# Fitting a minibinder to a BlaI/MecI/CopY family regulator

How do you cover a surface that is both greasy and highly charged? Our target, a BlaI/MecI/CopY family transcriptional regulator from Eubacteriales, offers helices in which aromatic and aliphatic side chains lie among acids and bases. A binder has to shield the former from water without leaving the latter buried and unpaired. Every structure and binding effect here is computed by a predictive model, and none is measured.

The target sequence: MAEIQLGVIEARYADMIWAHEPVTSSELVKMTAVEFNWKRTTAHNVLRRLIDKGLFRNENGVVTAVISRDEFYSMQSRQYVEDTFDGSLPAFLAAFMQGGKITADEAEEIRRMIDRAEE

The starting design, a three-helix minibinder of 93 residues: SRAQRRELRRLLRRAKRLARRLVDLLESGEGADEAVATMIQLMDVKARFAAVAEAMGGEASPAQRRQLAFLRALMDKLQPTIFRAGPRSGIIQ

Predicted structure:
Amino acid sequence: MAEIQLGVIEARYADMIWAHEPVTSSELVKMTAVEFNWKRTTAHNVLRRLIDKGLFRNENGVVTAVISRDEFYSMQSRQYVEDTFDGSLPAFLAAFMQGGKITADEAEEIRRMIDRAEE
Amino acid sequence: SRAQRRELRRLLRRAKRLARRLVDLLESGEGADEAVATMIQLMDVKARFAAVAEAMGGEASPAQRRQLAFLRALMDKLQPTIFRAGPRSGIIQ
Repeated sequence: MAEIQLGVIEARYADMIWAHEPVTSSELVKMTAVEFNWKRTTAHNVLRRLIDKGLFRNENGVVTAVISRDEFYSMQSRQYVEDTFDGSLPAFLAAFMQGGKITADEAEEIRRMIDRAEE
Repeated sequence: SRAQRRELRRLLRRAKRLARRLVDLLESGEGADEAVATMIQLMDVKARFAAVAEAMGGEASPAQRRQLAFLRALMDKLQPTIFRAGPRSGIIQ
């Protein structure tokens, strides 16, 4: 399956479409003008790129998802595991089960680290 | 941009929630499937945070650069800790 990678502005637009689909392209132009300060041509060009990537379809001016948001992020996460762990999810799970338990001291250290991280 | 800063904040909050859940699972030793899924989601959030911060360039504040450093340190802490247990099939090797 071909990888689907999105730039920052493409991802923001995709999230907007997923939140409002089914939605007309005209409505998307209005929404992106307000939310992103995009010109009409930018909204059309980015939408076309998202459609060309296989995420959405436009039928008679109505935009719907071909791949759901959950499916997209599941595909992206699976791709990362394959790149990091040679695509061996069962071996990853096995290592996790054998060495996945941490000591209470380690857990507290990590929790303090998380809590100190300022938002 | 203002939108980028809001997105970084959302991603950081999500990363902290995922990390807390992952620590709970790792300490208990239960829920291996959930722990794997949680780790994958955390890796994704860190990657997205890094991408937004990179797109901001010089607009990224020192605080946001520290947040990215935190995410990197967190991943470094979690990955070696998770996979240090036991030798890798040392019986044959």

Mutations always belong to the binder, and each variant is built on, and compared with, the best design so far.

## Leu26Ile + Thr81Ser

We begin on helix 1, where Leu26 rests against target Phe96 and Ile102 and shares a backbone hydrogen bond with the latter. Thr81, on helix 3, touches target Ile102 and Glu106.

The variant ranks about the same, so we keep the starting design. In a shifted pose, Ile26 reaches target Phe92 but loses the hydrogen bond, while Ser81 has no steady partner. Gains and losses may cancel.

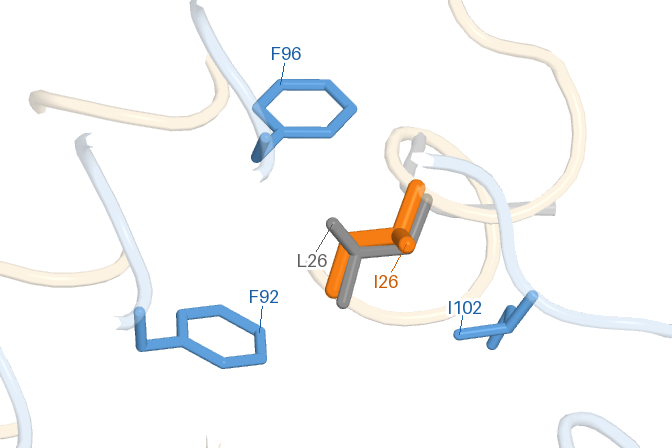
Leu26Ile, with the old side chain in gray, the new one in orange, and target Phe92, Phe96 and Ile102 in blue. Only one of the repeated predictions is pictured each time, with dashes for its possible hydrogen bonds; a bond that most other predictions lack is treated as absent in the text.

## Asp24Asn + Phe83Leu

Asp24, on helix 1, forms a salt bridge with target Arg111. Phe83, on helix 3, makes no lasting contact.

Predicted affinity is essentially unchanged, and neither mutation is kept. The pose shifts and Asn24 hydrogen-bonds to the same arginine, suggesting that a neutral partner can serve here.

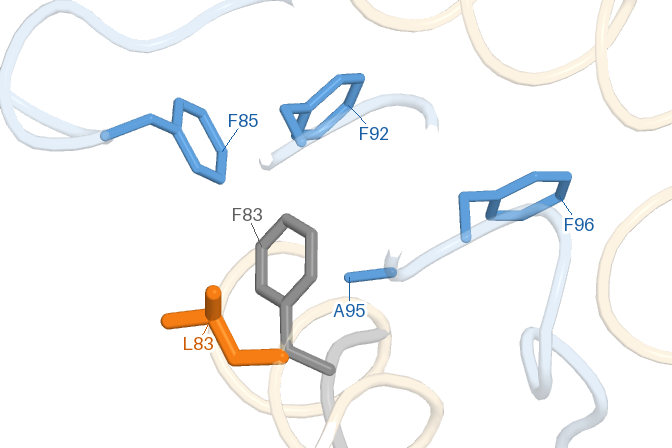
Phe83Leu with target Phe85, Phe92, Ala95 and Phe96.

## Lys16Arg + Asp44Asn

Lys16, on helix 1, lies against target Ile114, hydrogen-bonds to the backbone of Ala117 and pairs with Glu119. Asp44, on helix 2, has no regular partner.

This variant ranks worse, and the binder cannot be placed reliably. Arginine's broader tip may fit poorly here, but the charge change at position 44 could also be responsible.

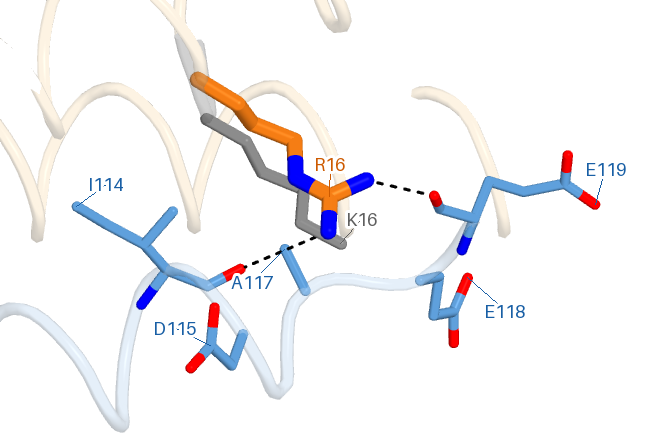
Lys16Arg with target Ile114, Ala117 and Glu119.

## Leu22Phe + Arg48Glu

Here we enlarge Leu22 on helix 1 and reverse the charge of Arg48 on helix 2. Neither consistently touches the target.

The ranking hardly moves, and we set the pair aside. Both new side chains stay off the interface, which probably explains the tolerance, although the binder shifts and its Arg84 loses a salt bridge to target Glu106.

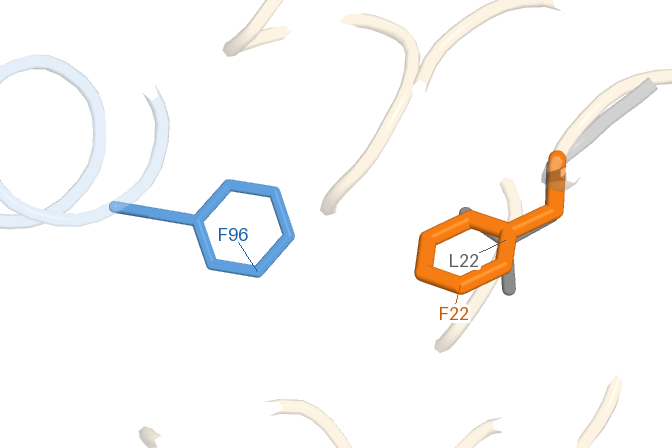
Leu22Phe with target Phe96.

## Ala19Ile + Ile82Leu

Ala19, on helix 1, sits against target Ile114, while Ile82, on helix 3, grazes target Ala95 and Phe96.

The result is a far poorer predicted binder, with no dependable pose. A branched side chain may be too large for the space alanine occupies, though this pair cannot separate the two mutations.

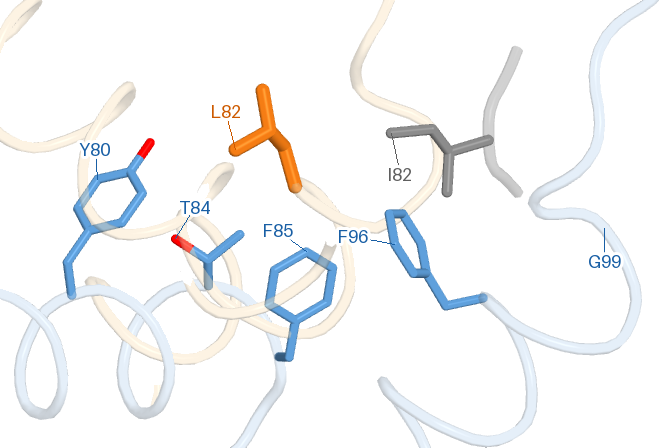
Ile82Leu, overlaid on the earlier pose, with target Tyr80, Phe85 and Phe96.

## Leu26Phe + Ile82Leu

Now the same change at the lightly engaged Ile82 comes with a ring in place of Leu26, the neighbor of target Phe96 and Ile102.

This pair performs comparably in silico and is not adopted. Phe26 preserves leucine's contacts and Leu82 meets target Phe92, but the shifted binder loses packing against target Phe85 and Glu109. Since Leu82 is tolerated here, Ala19Ile looks the likelier cause of the previous drop.

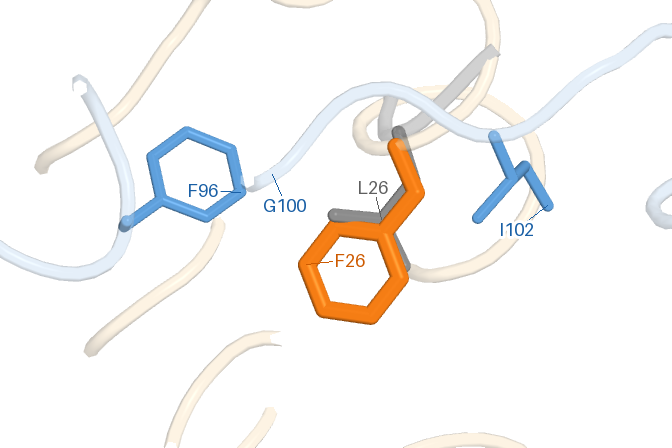
Leu26Phe with target Phe96, Gly100 and Ile102.

## Ala3Asp + Leu26Ile

Leu26, beside target Phe96 and Ile102, again becomes isoleucine. This time we also change Ala3, which lies off the interface early in helix 1.

Predicted affinity stays level, so the starting design stands. As before, the pose shifts and Ile26 trades its backbone hydrogen bond for contact with target Phe92. This position seems to accept several hydrophobic shapes.

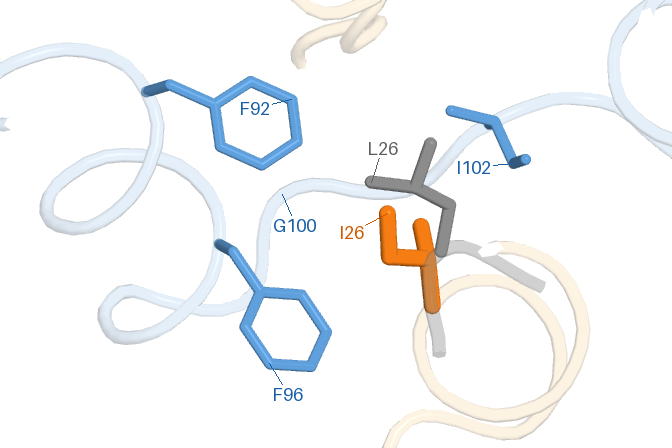
Leu26Ile with target Phe92, Phe96, Gly100 and Ile102.

## Arg13Trp + Lys77Thr

Arg13, on helix 1, leans on target Glu119. Lys77, on helix 3, touches target Ile110 and forms a salt bridge with Glu109.

Together these mutations are expected to reduce affinity. No trustworthy pose emerges, but removing positive charges beside target acids is a plausible cause, and either site could matter.

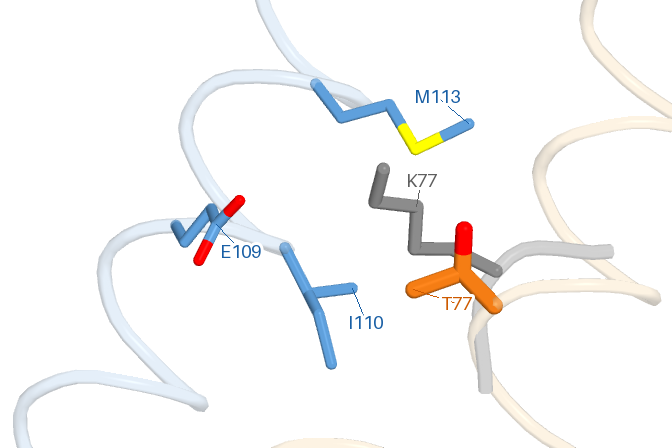
Lys77Thr with target Glu109, Ile110 and Met113.

## Ala32Trp + Ala55Tyr

Two helix 2 alanines become aromatic. Ala32 only brushes target Phe96, and Ala55 has no stable contact.

The variant ranks alongside the starting design and is left behind. Trp32 covers target Leu93, Phe96 and Met97, but the pose moves and binder Lys77 slips off target Ile110. Extra hydrophobic contact is apparently not enough.

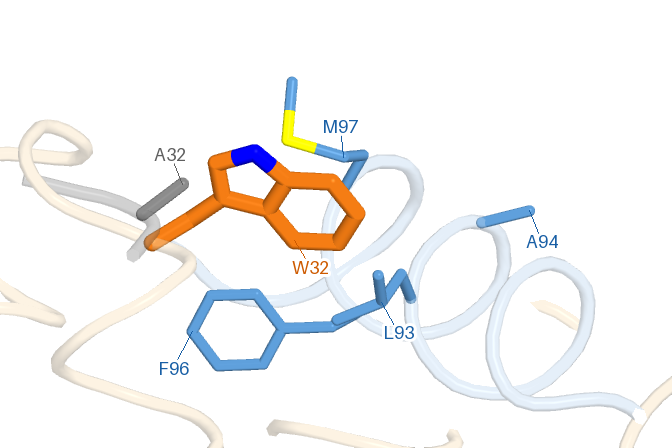
Ala32Trp with target Leu93, Ala94, Phe96 and Met97.

## Val36Ala + Leu78His

Val36, on helix 2, meets target Leu93, and Leu78, on helix 3, lightly touches target Ile110.

This combination underperforms in silico, leaving its placement uncertain. Trimming valine may leave a gap, and histidine may be too polar for its surroundings. We cannot tell which counts more.

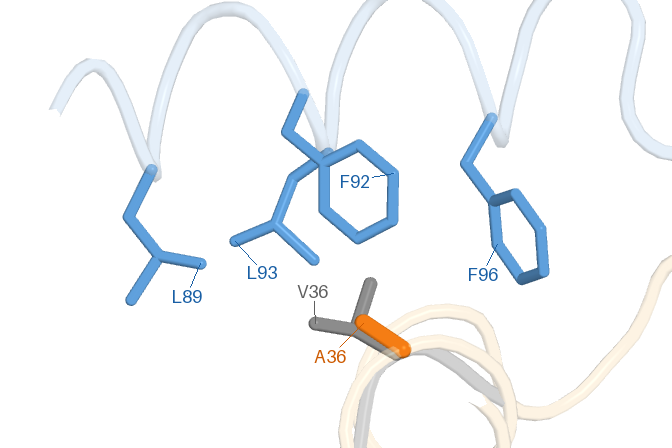
Val36Ala, overlaid on the earlier pose, with target Leu89, Phe92, Leu93 and Phe96.

## Lys16Ile + Arg48Trp

We return to Lys16, which engages target Ile114, Ala117 and Glu119, and to Arg48, which has no steady partner. Both become hydrophobic.

Predicted affinity is far higher, making this the best design so far. Ile16 lies against target Ile114 and Glu118, and the binder resettles: its Arg20 pairs with target Glu118, and helix 2 reaches target Ala94 and Met97. Trp48 makes no lasting target contact. The gain may come from the new pose, which either mutation could encourage.

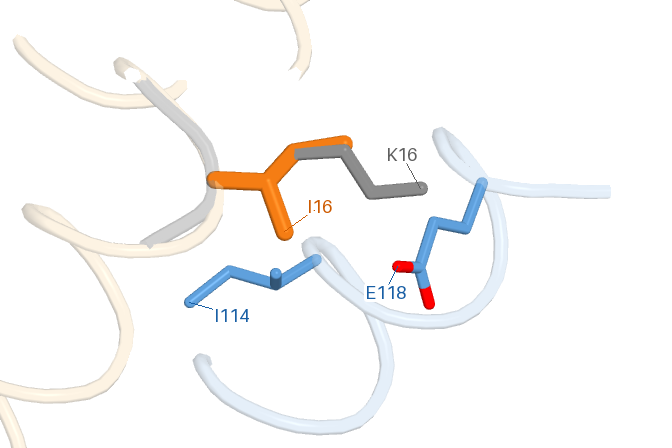
Lys16Ile with target Ile114 and Glu118.

## Met39Trp + Phe70Tyr

In this new pose, Met39 on helix 2 touches target Leu89 and Leu93. Phe70, on helix 3, nestles among target Met113, Ile114 and Ala117.

The variant ranks far worse and yields no credible pose. Both sites are nonpolar and probably snug, so tryptophan's bulk or tyrosine's hydroxyl could be hard to accommodate.

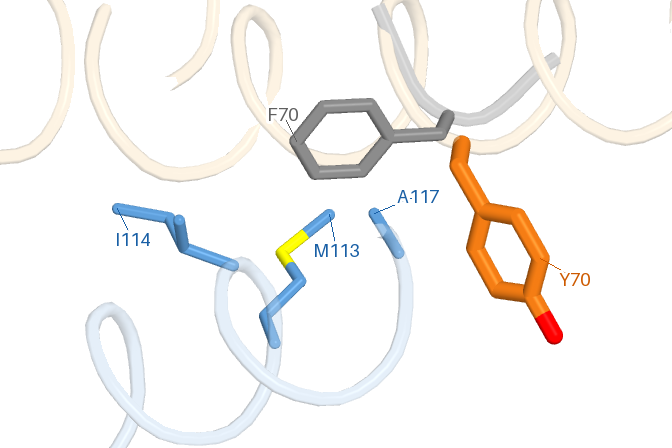
Phe70Tyr, overlaid on the earlier pose, with target Met113, Ile114 and Ala117.

## Ala63Arg + Ile92Phe

Ala63, on helix 3, has no regular contact. Ile92, in the binder's terminal loop, just skims target Leu6 and Val8.

We get a better predicted binder and carry both mutations forward. The binder's new Phe92 joins target Tyr80, Phe85, Phe92, Ala95 and Phe96, and its Arg88 gains a salt bridge to target Glu106. Arg63 only grazes target Glu119, so aromatic packing is an attractive explanation, though it is not tested alone.

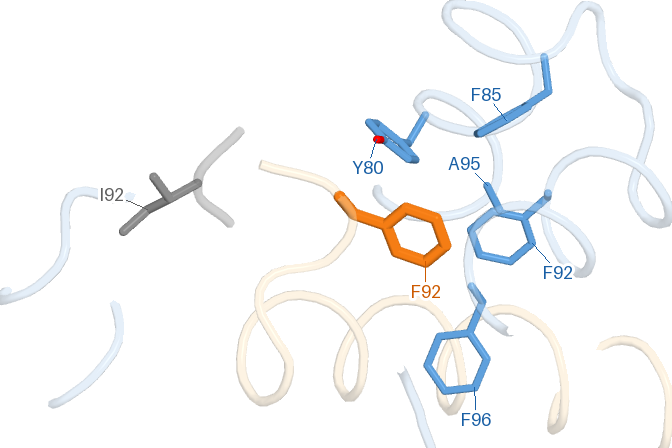
Ile92Phe with target Tyr80, Phe85, Phe92, Ala95 and Phe96.

## Gln79Arg + Ile91Val

Gln79, on helix 3, hydrogen-bonds to target Ser77 and lies against Val81 and Leu89. Ile91, in the loop, touches target Gly99.

Predicted affinity is much lower. Neither replacement holds a steady contact, and helix 2 of the displaced binder loses its packing against target Ala94 and Met97. Either mutation might trigger that rearrangement.

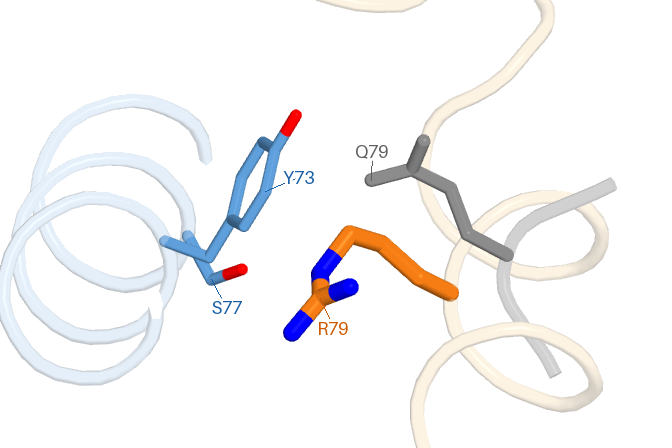
Gln79Arg with target Tyr73 and Ser77.

## Ile16Lys + Pro80Lys

Ile16, against target Ile114 and Glu118, goes back to lysine. Pro80, on helix 3 beside target Tyr73 and Ser74, becomes lysine too.

This variant outperforms the best design so far in silico and replaces it. Lys80 keeps proline's neighbors, adding a salt bridge to target Asp70 and a hydrogen bond to Ser74. Lys16 recovers target Glu119 and bonds to the nearby backbone, while binder Arg66 takes over target Glu118 from Arg20.

Better charge pairing may explain the gain, and removing proline may steady the helix. Notice that Ile16 proves dispensable in this setting, even though it arrived with a large improvement.

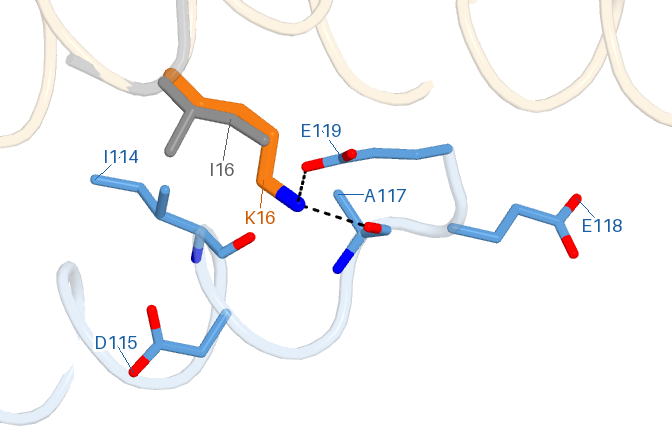
Ile16Lys with target Ile114, Ala117, Glu118 and Glu119.

## Ala73Arg + Gln79Arg

Both positions are on helix 3. Ala73 scarcely reaches target Met113, while Gln79 still contacts target Ser77, Val81 and Leu89.

The ranking is about the same, and we keep neither mutation. Arg73 remains marginal. Arg79 preserves glutamine's contacts and also touches target Arg78, where repulsion may offset the added packing. Arginine can therefore fit at position 79 in some settings.

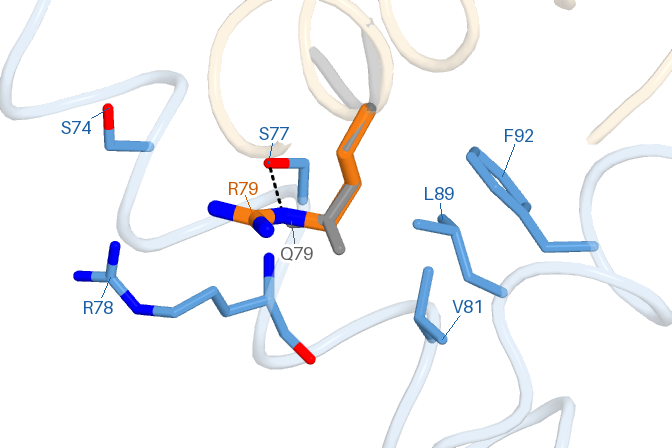
Gln79Arg with target Ser77, Arg78, Val81 and Leu89.

## Ala32Pro + Gln79Arg

We again replace Gln79, the partner of target Ser77, now together with Ala32, which rests on target Met97.

This pair is expected to reduce affinity sharply. Pro32 still touches that methionine, but the pose shifts, Arg79 retains only target Leu89, and binder Asp76 and Lys80 lose their salt bridges. Proline may distort helix 2, perhaps compounding an arginine whose fit depends on context.

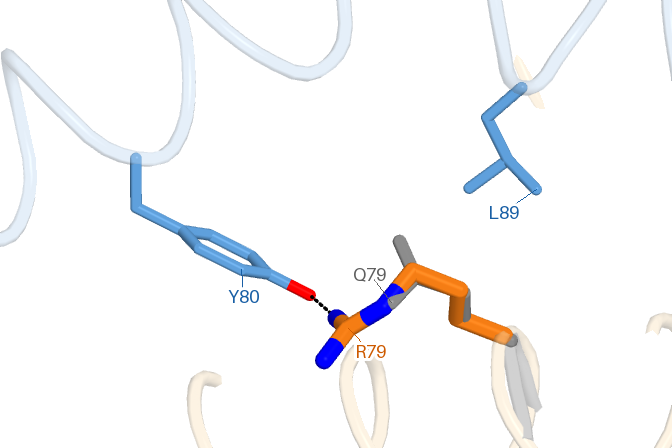
Gln79Arg with target Tyr80 and Leu89.

## Val45Ala + Ala73Arg

Val45, on helix 2, lies off the interface, and Ala73 makes only glancing contact with target Met113.

Predicted affinity shows no real change, so the pair is not retained. Ala45 and Arg73 engage the target no more than their predecessors do, which probably explains the result.

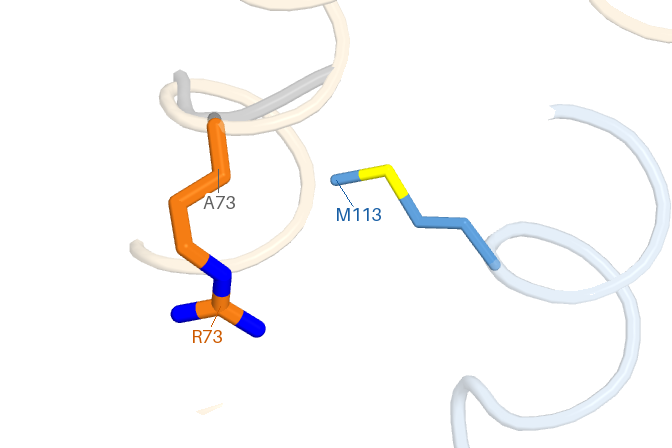
Ala73Arg with target Met113.

## Arg48Trp + Ala63Arg + Pro80Lys + Ile92Phe

The overall best design is the one reached with Ile16Lys + Pro80Lys. With position 16 back to lysine, it differs from the start by these four mutations. It ranks far better than the starting design, and its interface is predicted with confidence.

Its sequence: SRAQRRELRRLLRRAKRLARRLVDLLESGEGADEAVATMIQLMDVKAWFAAVAEAMGGEASPRQRRQLAFLRALMDKLQKTIFRAGPRSGIFQ

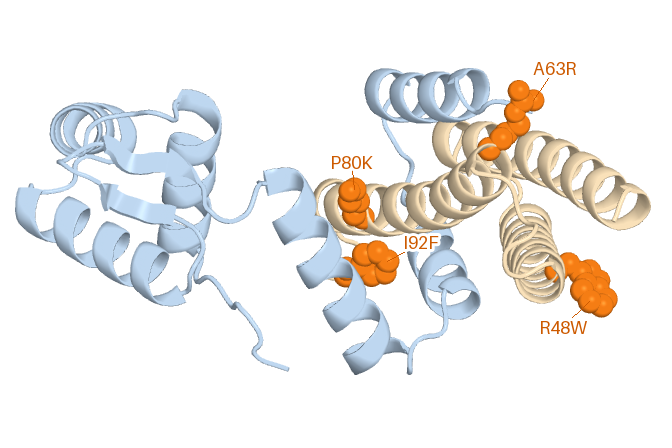
The final complex, with the target in pale blue, the binder in pale orange and side chains that differ from the start as orange spheres.

So what does this target want? The predictions favor a fitted hydrophobic center. Binder Ala19, Val23 and Phe70 cover the stretch around target Ile110 and Ile114, while binder Val36 and Met39 meet target Leu93. Position 26 accepts leucine, isoleucine or phenylalanine, and a phenylalanine at binder position 92 appears to suit the target's aromatic cluster.

Around that center, they favor complementary charges. Binder Lys16, Arg20, Lys77, Lys80 and Arg88 face target Glu119, Asp115, Glu109, Asp70 and Glu106, respectively. Binder Asp24 and Glu27 answer target Arg111, although asparagine also serves at 24. Glutamine is the safer choice at 79, and the contacts do not explain any contribution from Trp48.

The warnings all come from paired mutations, so they are tentative. The predictions discourage extra bulk at binder positions 19 and 39, a smaller residue at 36, polar groups at 70 and 78, proline at 32, arginine at 16, and removing the positive charges at 13 and 77 together. They favor keeping the close nonpolar packing intact while supplying partners for the charges around it.